The starting design was an 86-residue minibinder, modelled against a cupin type-2 domain-containing protein from Burkholderiales (the target sequence may be a single domain of it). It did not settle into any reliable position on the target. All structures and outcomes here were predicted by a model, and nothing was measured experimentally.

Target sequence: MAQAHARPGEVVRLAPYGERLAEHRTTAILKAEQLELVRIVLPAGRGLPEHRAPGEITVLCLEGRIAFDTPAGRQVMQAGDLIHLPRQEPHALLALENASALVTLCIARTA

Starting binder sequence: MKTVKERLIELLRKHSGEVFSDDEMFNLIKENIKELDDLDIWAIIYHMKLAGAEQVGEKGYFRFTDKDVDDLMENPMPDYFDKYLQ

Modelled complex:
Amino acid sequence: MAQAHARPGEVVRLAPYGERLAEHRTTAILKAEQLELVRIVLPAGRGLPEHRAPGEITVLCLEGRIAFDTPAGRQVMQAGDLIHLPRQEPHALLALENASALVTLCIARTA
Amino acid sequence: MKTVKERLIELLRKHSGEVFSDDEMFNLIKENIKELDDLDIWAIIYHMKLAGAEQVGEKGYFRFTDKDVDDLMENPMPDYFDKYLQ
């Protein structure tokens, strides 16, 4: 069974990790019927290579600075910035500073 | 008797260090673990990418290690396989 998943109705605290960010790992926050939330942790200079998600996603930058690449070009995200991508949109991330972000993945089963 | 999760771990470790495109990884998993539906396989690949699989060469190609498999199974996907626990 999974550990550390939030239960329905439980408040999740997503404060920045700050100076100790590198001591943390990417972790699942919750998995629900149609939503999966993951907090990604990227030390400065690390990134996620170009990939696609099976459903729509949002990425909310929680701390640091993230270069976010899509076919439209590069945009730099800072704390509080949010981007939405449709299903299968290619994207890549590069942490310009120690960064963490919350990914929300929607896996909606089609009827 | 091995669970879907155990079989996936074995499959991924067998191919640790090899380079895959997304489509190649999808086909590898689909052909070896028939129980997984397509959306679950794509979600697994997505979580592998979130856990830190490394781009190699051209865009869309990546490599993973035994450490990446361990990290994936411990952190991002602890409950992912519950529906296949039989």

The first variant, K59F, ranked worse than the starting design. It replaced a flexible, positively charged lysine in a binder loop with an aromatic ring. Neither version docked convincingly, so no contact could account for the drop, and the lysine stayed.

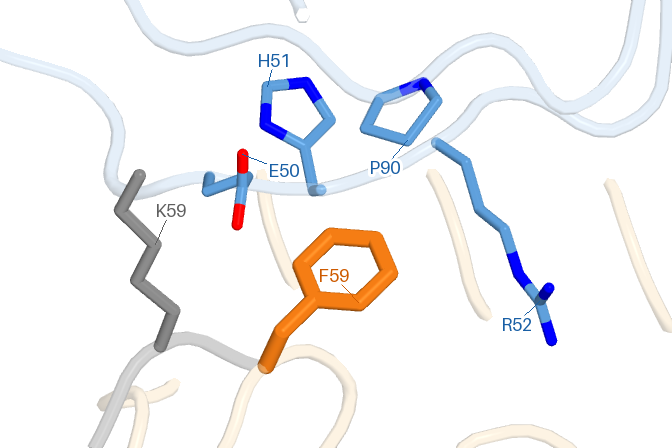
K59F near target E50, H51, R52 and P90, with the old side chain in gray, the new one in orange and the target's residues in blue. These views use one predicted model apiece and draw its polar contacts as dashes; the description keeps to bonds found in a majority of the models.

P78Y, in another loop, left predicted binding essentially unchanged. Tyrosine offers more surface than proline and frees the backbone, but the binder's placement remained uncertain. The mutation was not kept.

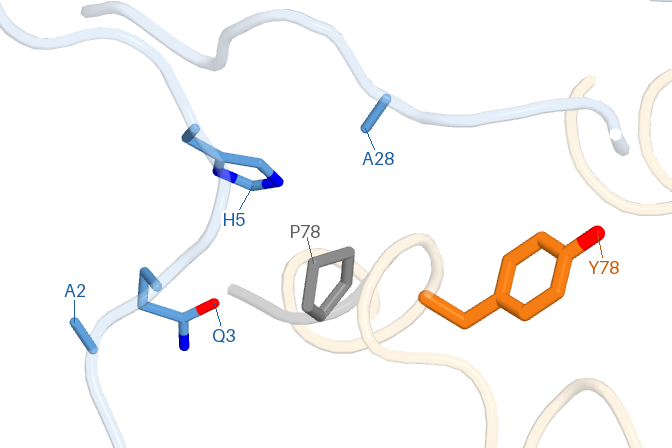
P78Y with target A2, Q3, H5 and A28.

With D71Y, in helix 4, predicted binding was improved. The binder now took up a defined pose, with the tyrosine lying against target T26 and T27. An aromatic ring can cover threonine methyl groups in a way that a short, charged aspartate cannot, which may have helped anchor the helix. This variant became the working design.

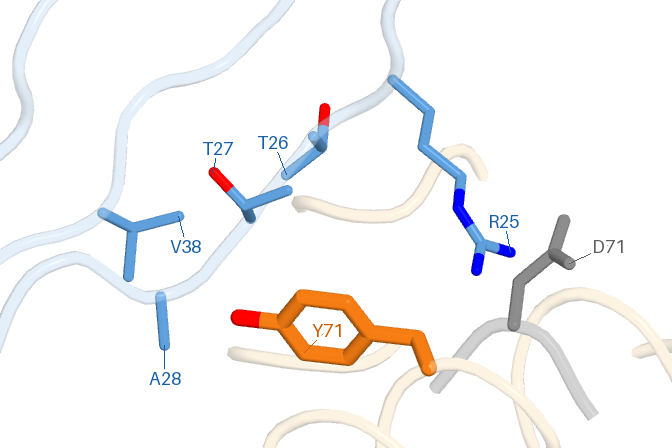
D71Y with target R25, T26, T27, A28 and V38.

L50M, in helix 3, ranked worse than the working design. The leucine had rested on target V38 and I40, and with methionine the binder's position became uncertain again. Both side chains are hydrophobic, so the branched, less flexible shape of leucine was probably what suited this patch. Leucine was retained.

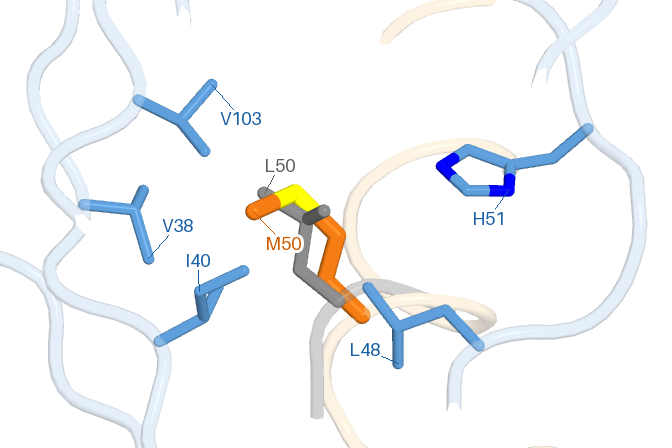
L50M with target V38, I40, L48, H51 and V103.

Y80W, in helix 5, ranked about level with the working design. The tyrosine had only grazed target K31 and E36, and the tryptophan brushed E36 and R109 just as lightly. A larger ring apparently had little to grip at this edge of the interface, and it was not adopted.

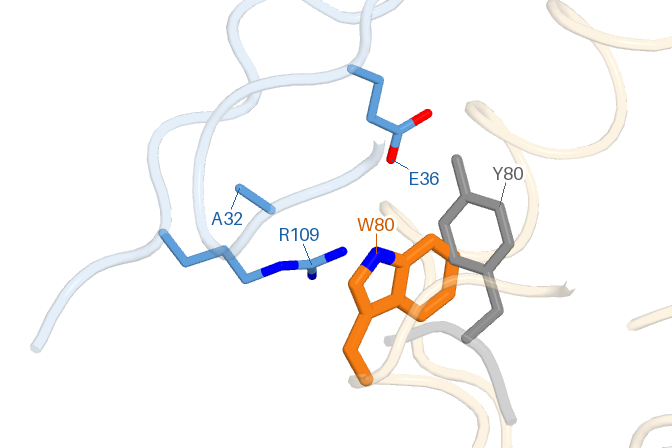
Y80W with target A32, E36 and R109, the old binder laid onto the new pose.

The A43D variant, in helix 3, was predicted to bind better. Alanine had made only glancing contact with target P54 and I107, whereas aspartate formed a salt bridge with target K31 and sat against I107. There were apparent costs: the new carboxylate lay near the like-charged target E36, and binder W42 came off target P54. The salt bridge and closer fit seem to have outweighed these, and A43D joined D71Y in the working design.

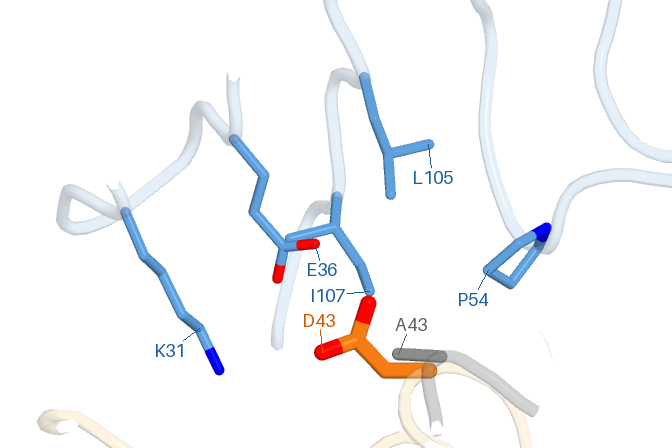
A43D with target K31, E36, P54, L105 and I107.

L39F, one turn earlier in the same helix, reduced predicted binding. Phenylalanine kept the leucine's contacts with target I107 and R109 and added P54 and G55, while binder W42 returned to P54. However, binder D43 lost touch with I107 and binder F62 with target P49. The bulkier ring may have shifted the helix, so that touching more residues did not mean fitting better. Leucine stayed.

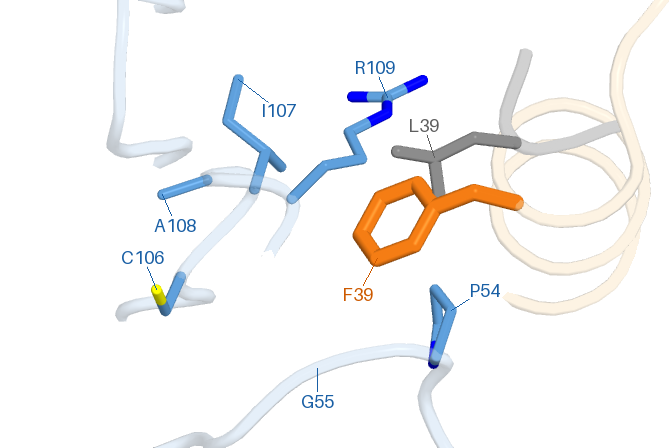
L39F with target P54, G55, I107 and R109.

K59W ranked far worse. In the docked working design, the lysine lay along target E50 and formed a salt bridge with it, and tryptophan preserved the touch without the charge pairing. Binder K49 gained contact with target H51, but binder F62 left target P49, and binder N75 lost its contact with target T27 and its hydrogen bond to the A28 backbone. With both aromatic replacements rejected, the positive charge at position 59 looked important.

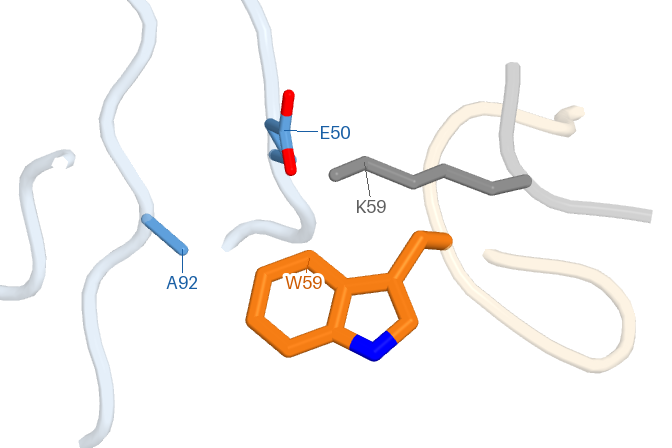
K59W with target E50 and A92.

Predicted binding was sharply reduced by Q55L, in the same loop. Glutamine and leucine both lay against target P49, so the local contact did not explain the result. Elsewhere, binder K49 and Y71 picked up target H51 and R25 respectively, while binder F62 left P49 and binder N75 let go of target A28, including the backbone hydrogen bond. The mutation may have disturbed how the whole binder sat, and it was discarded.

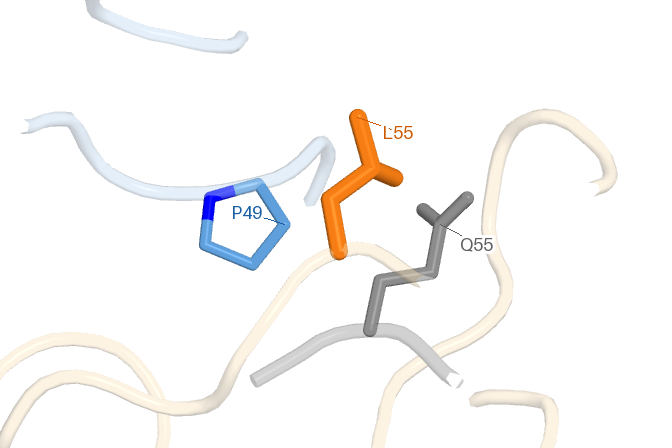
Q55L with target P49.

D40T, in helix 3, was predicted to bind worse. The aspartate's salt bridge with target R109 became a hydrogen bond from threonine, and binder N75 slipped off target T27. A neutral hydroxyl is probably a poorer partner for arginine than a carboxylate, so the working design kept D40.

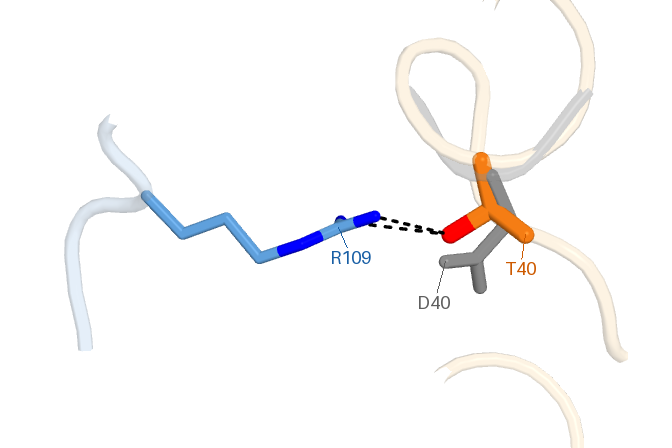
D40T with target R109.

L50M was tried again, now with A43D present, and ranked far worse. This time the binder stayed docked, and methionine reached target I40 and V103 as well as V38, the leucine's partner. Binder W42 regained target P54, but binder F62, N75 and P76 lost their links to target P49, T27 and H5 respectively. As before, methionine seemed to unsettle the binder despite its longer reach, and it was dropped.

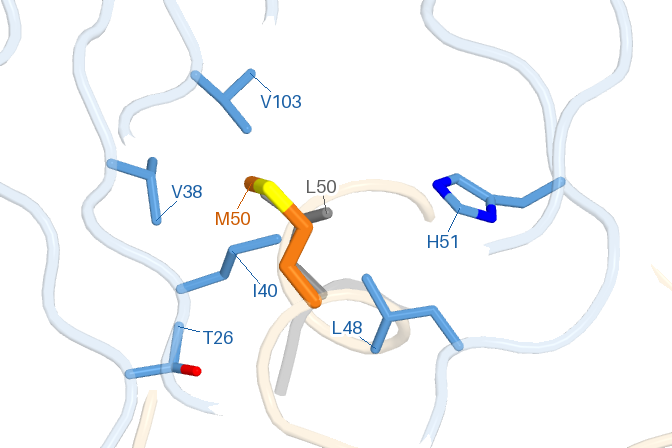
L50M with target T26, V38, I40, L48, H51 and V103.

P76H, in helix 4, ranked better. Proline had contributed a backbone hydrogen bond to target H5. Histidine instead lay on target T26 and T27 and hydrogen-bonded to the T26 backbone, a double role that suits a compact, polar ring. Binder L50 gained target T26 and L48, and binder K49 gained target H51, although binder F62, Y71 and N75 gave up packing on target P49, T26 and T27 respectively. The gain may have come partly from this wider resettling, and P76H was carried into the working design.

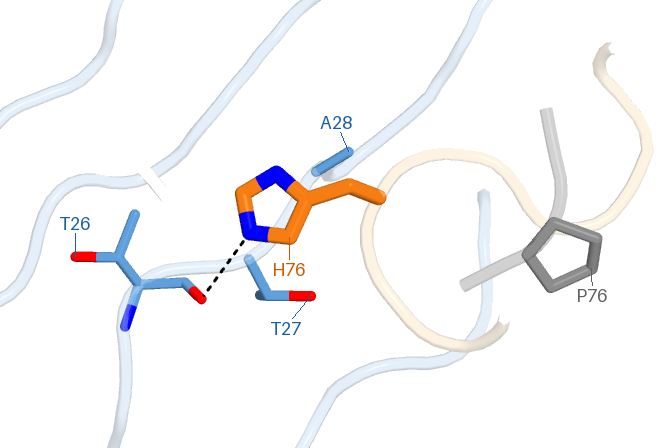
P76H with target T26, T27 and A28, the old binder laid onto the new pose.

H76R was predicted to bind much worse. The histidine's packing and hydrogen bond at target T26 and T27 gave way to a model with no dependable placement at all. Arginine can also donate hydrogen bonds, but its long, charged side chain presumably could not stand in for the small ring. Histidine remained.

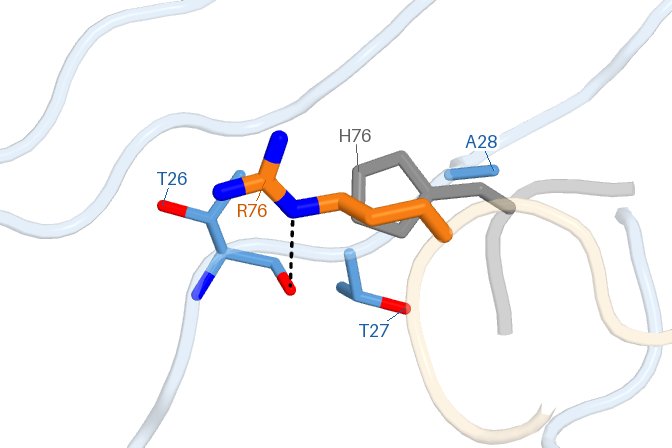
H76R with target T26, T27 and A28.

The charge reversal D43R ranked worse. By this stage the aspartate no longer paired with target K31, and it sat on target P54, still close to E36. Arginine turned that like-charge approach into a salt bridge with E36 and touched P54 and I107, but it brought its own positive charge near target R109. That repulsion, or the extra bulk, may have outweighed the new bridge, and D43 was kept.

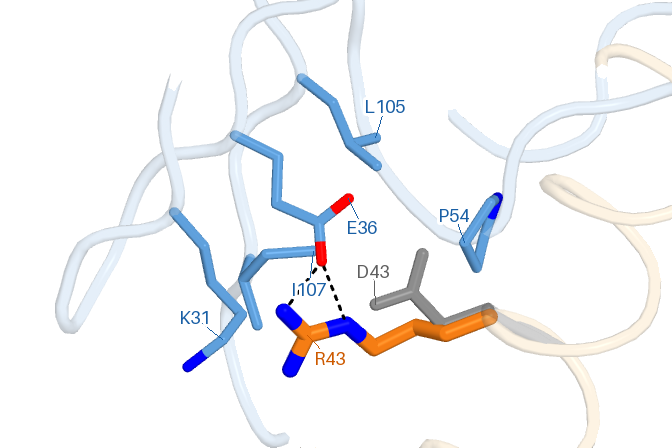
D43R with target K31, E36, P54, L105 and I107.

With Q55P, predicted binding was greatly reduced. Proline still touched target P49, as glutamine had. Binder K49 gained contacts with target P49 and the E50 backbone, and binder Y71 a hydrogen bond to target T27, but binder L50 came away from target T26 and L48, and binder N75 lost its backbone hydrogen bond to T27. Since leucine had also fared badly here, the polar glutamine may help hold the loop in a useful shape. It stayed in place.

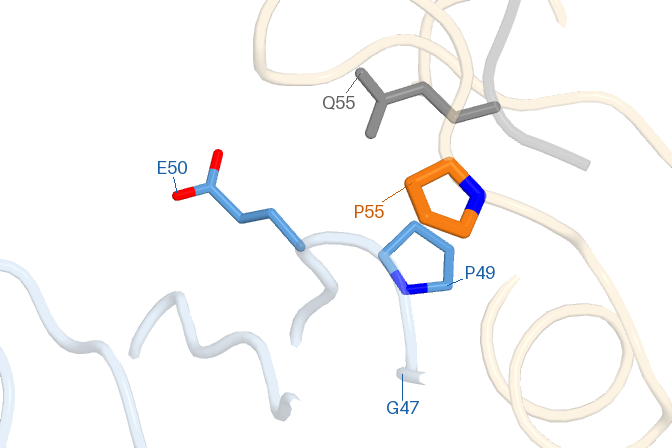
Q55P with target G47, P49 and E50.

D68S, in helix 4, ranked far worse. Aspartate had formed a salt bridge with target R25, while the shorter, neutral serine made no lasting contact. Binder A51 also lost its backbone hydrogen bond to R25, and binder L50 left target T26 and L48. The return of binder D43 to target K31 and of binder Y71 to T26 did not compensate. D68 probably held R25 in place for its neighbours, and it was retained.

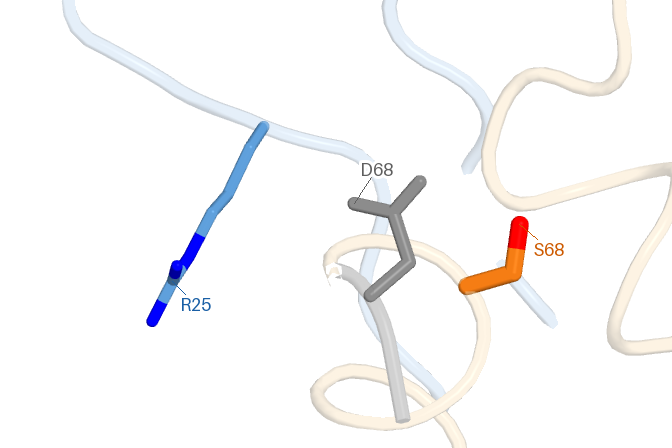
D68S with target R25.

The best design overall carried A43D, D71Y and P76H. It ranked far better than the starting design, and its interface was predicted with confidence.

Final binder sequence: MKTVKERLIELLRKHSGEVFSDDEMFNLIKENIKELDDLDIWDIIYHMKLAGAEQVGEKGYFRFTDKDVDYLMENHMPDYFDKYLQ

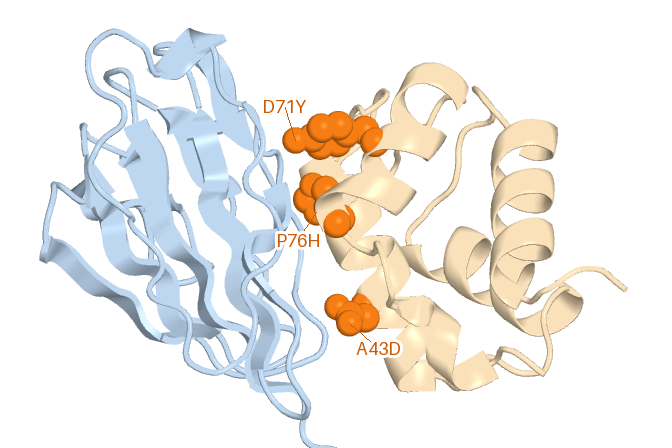
The whole final complex, with the target in pale blue, the binder in pale orange and the side chains that differ from the start as orange spheres.

Overall, the predictions favored a hydrophobic centre on helix 3, flanked by charge pairs. Binder L50 covered target T26, V38 and L48, and binder L39 met target I107 and R109, with leucine preferred to the alternative tried at each. Binder W42 and Y46 lay on target P54, though neither was varied. On helix 4, the model favored rings that could both pack and hydrogen-bond, with Y71 and H76 engaging target R25 to T27 and binder N75 bonding to T27 and A28. Around these, it favored acids at binder positions 40 and 68 facing target R109 and R25, lysine at 59 facing target E50, aspartate at 43 and glutamine at 55.

The predictions argued against removing those charge pairs, against methionine at 50 or phenylalanine at 39, against arginine at 43 or 76, and against leucine or proline at 55. Larger aromatic side chains at 78 and 80 brought no predicted benefit, and extra local contacts often ranked worse when the binder lost its hold elsewhere.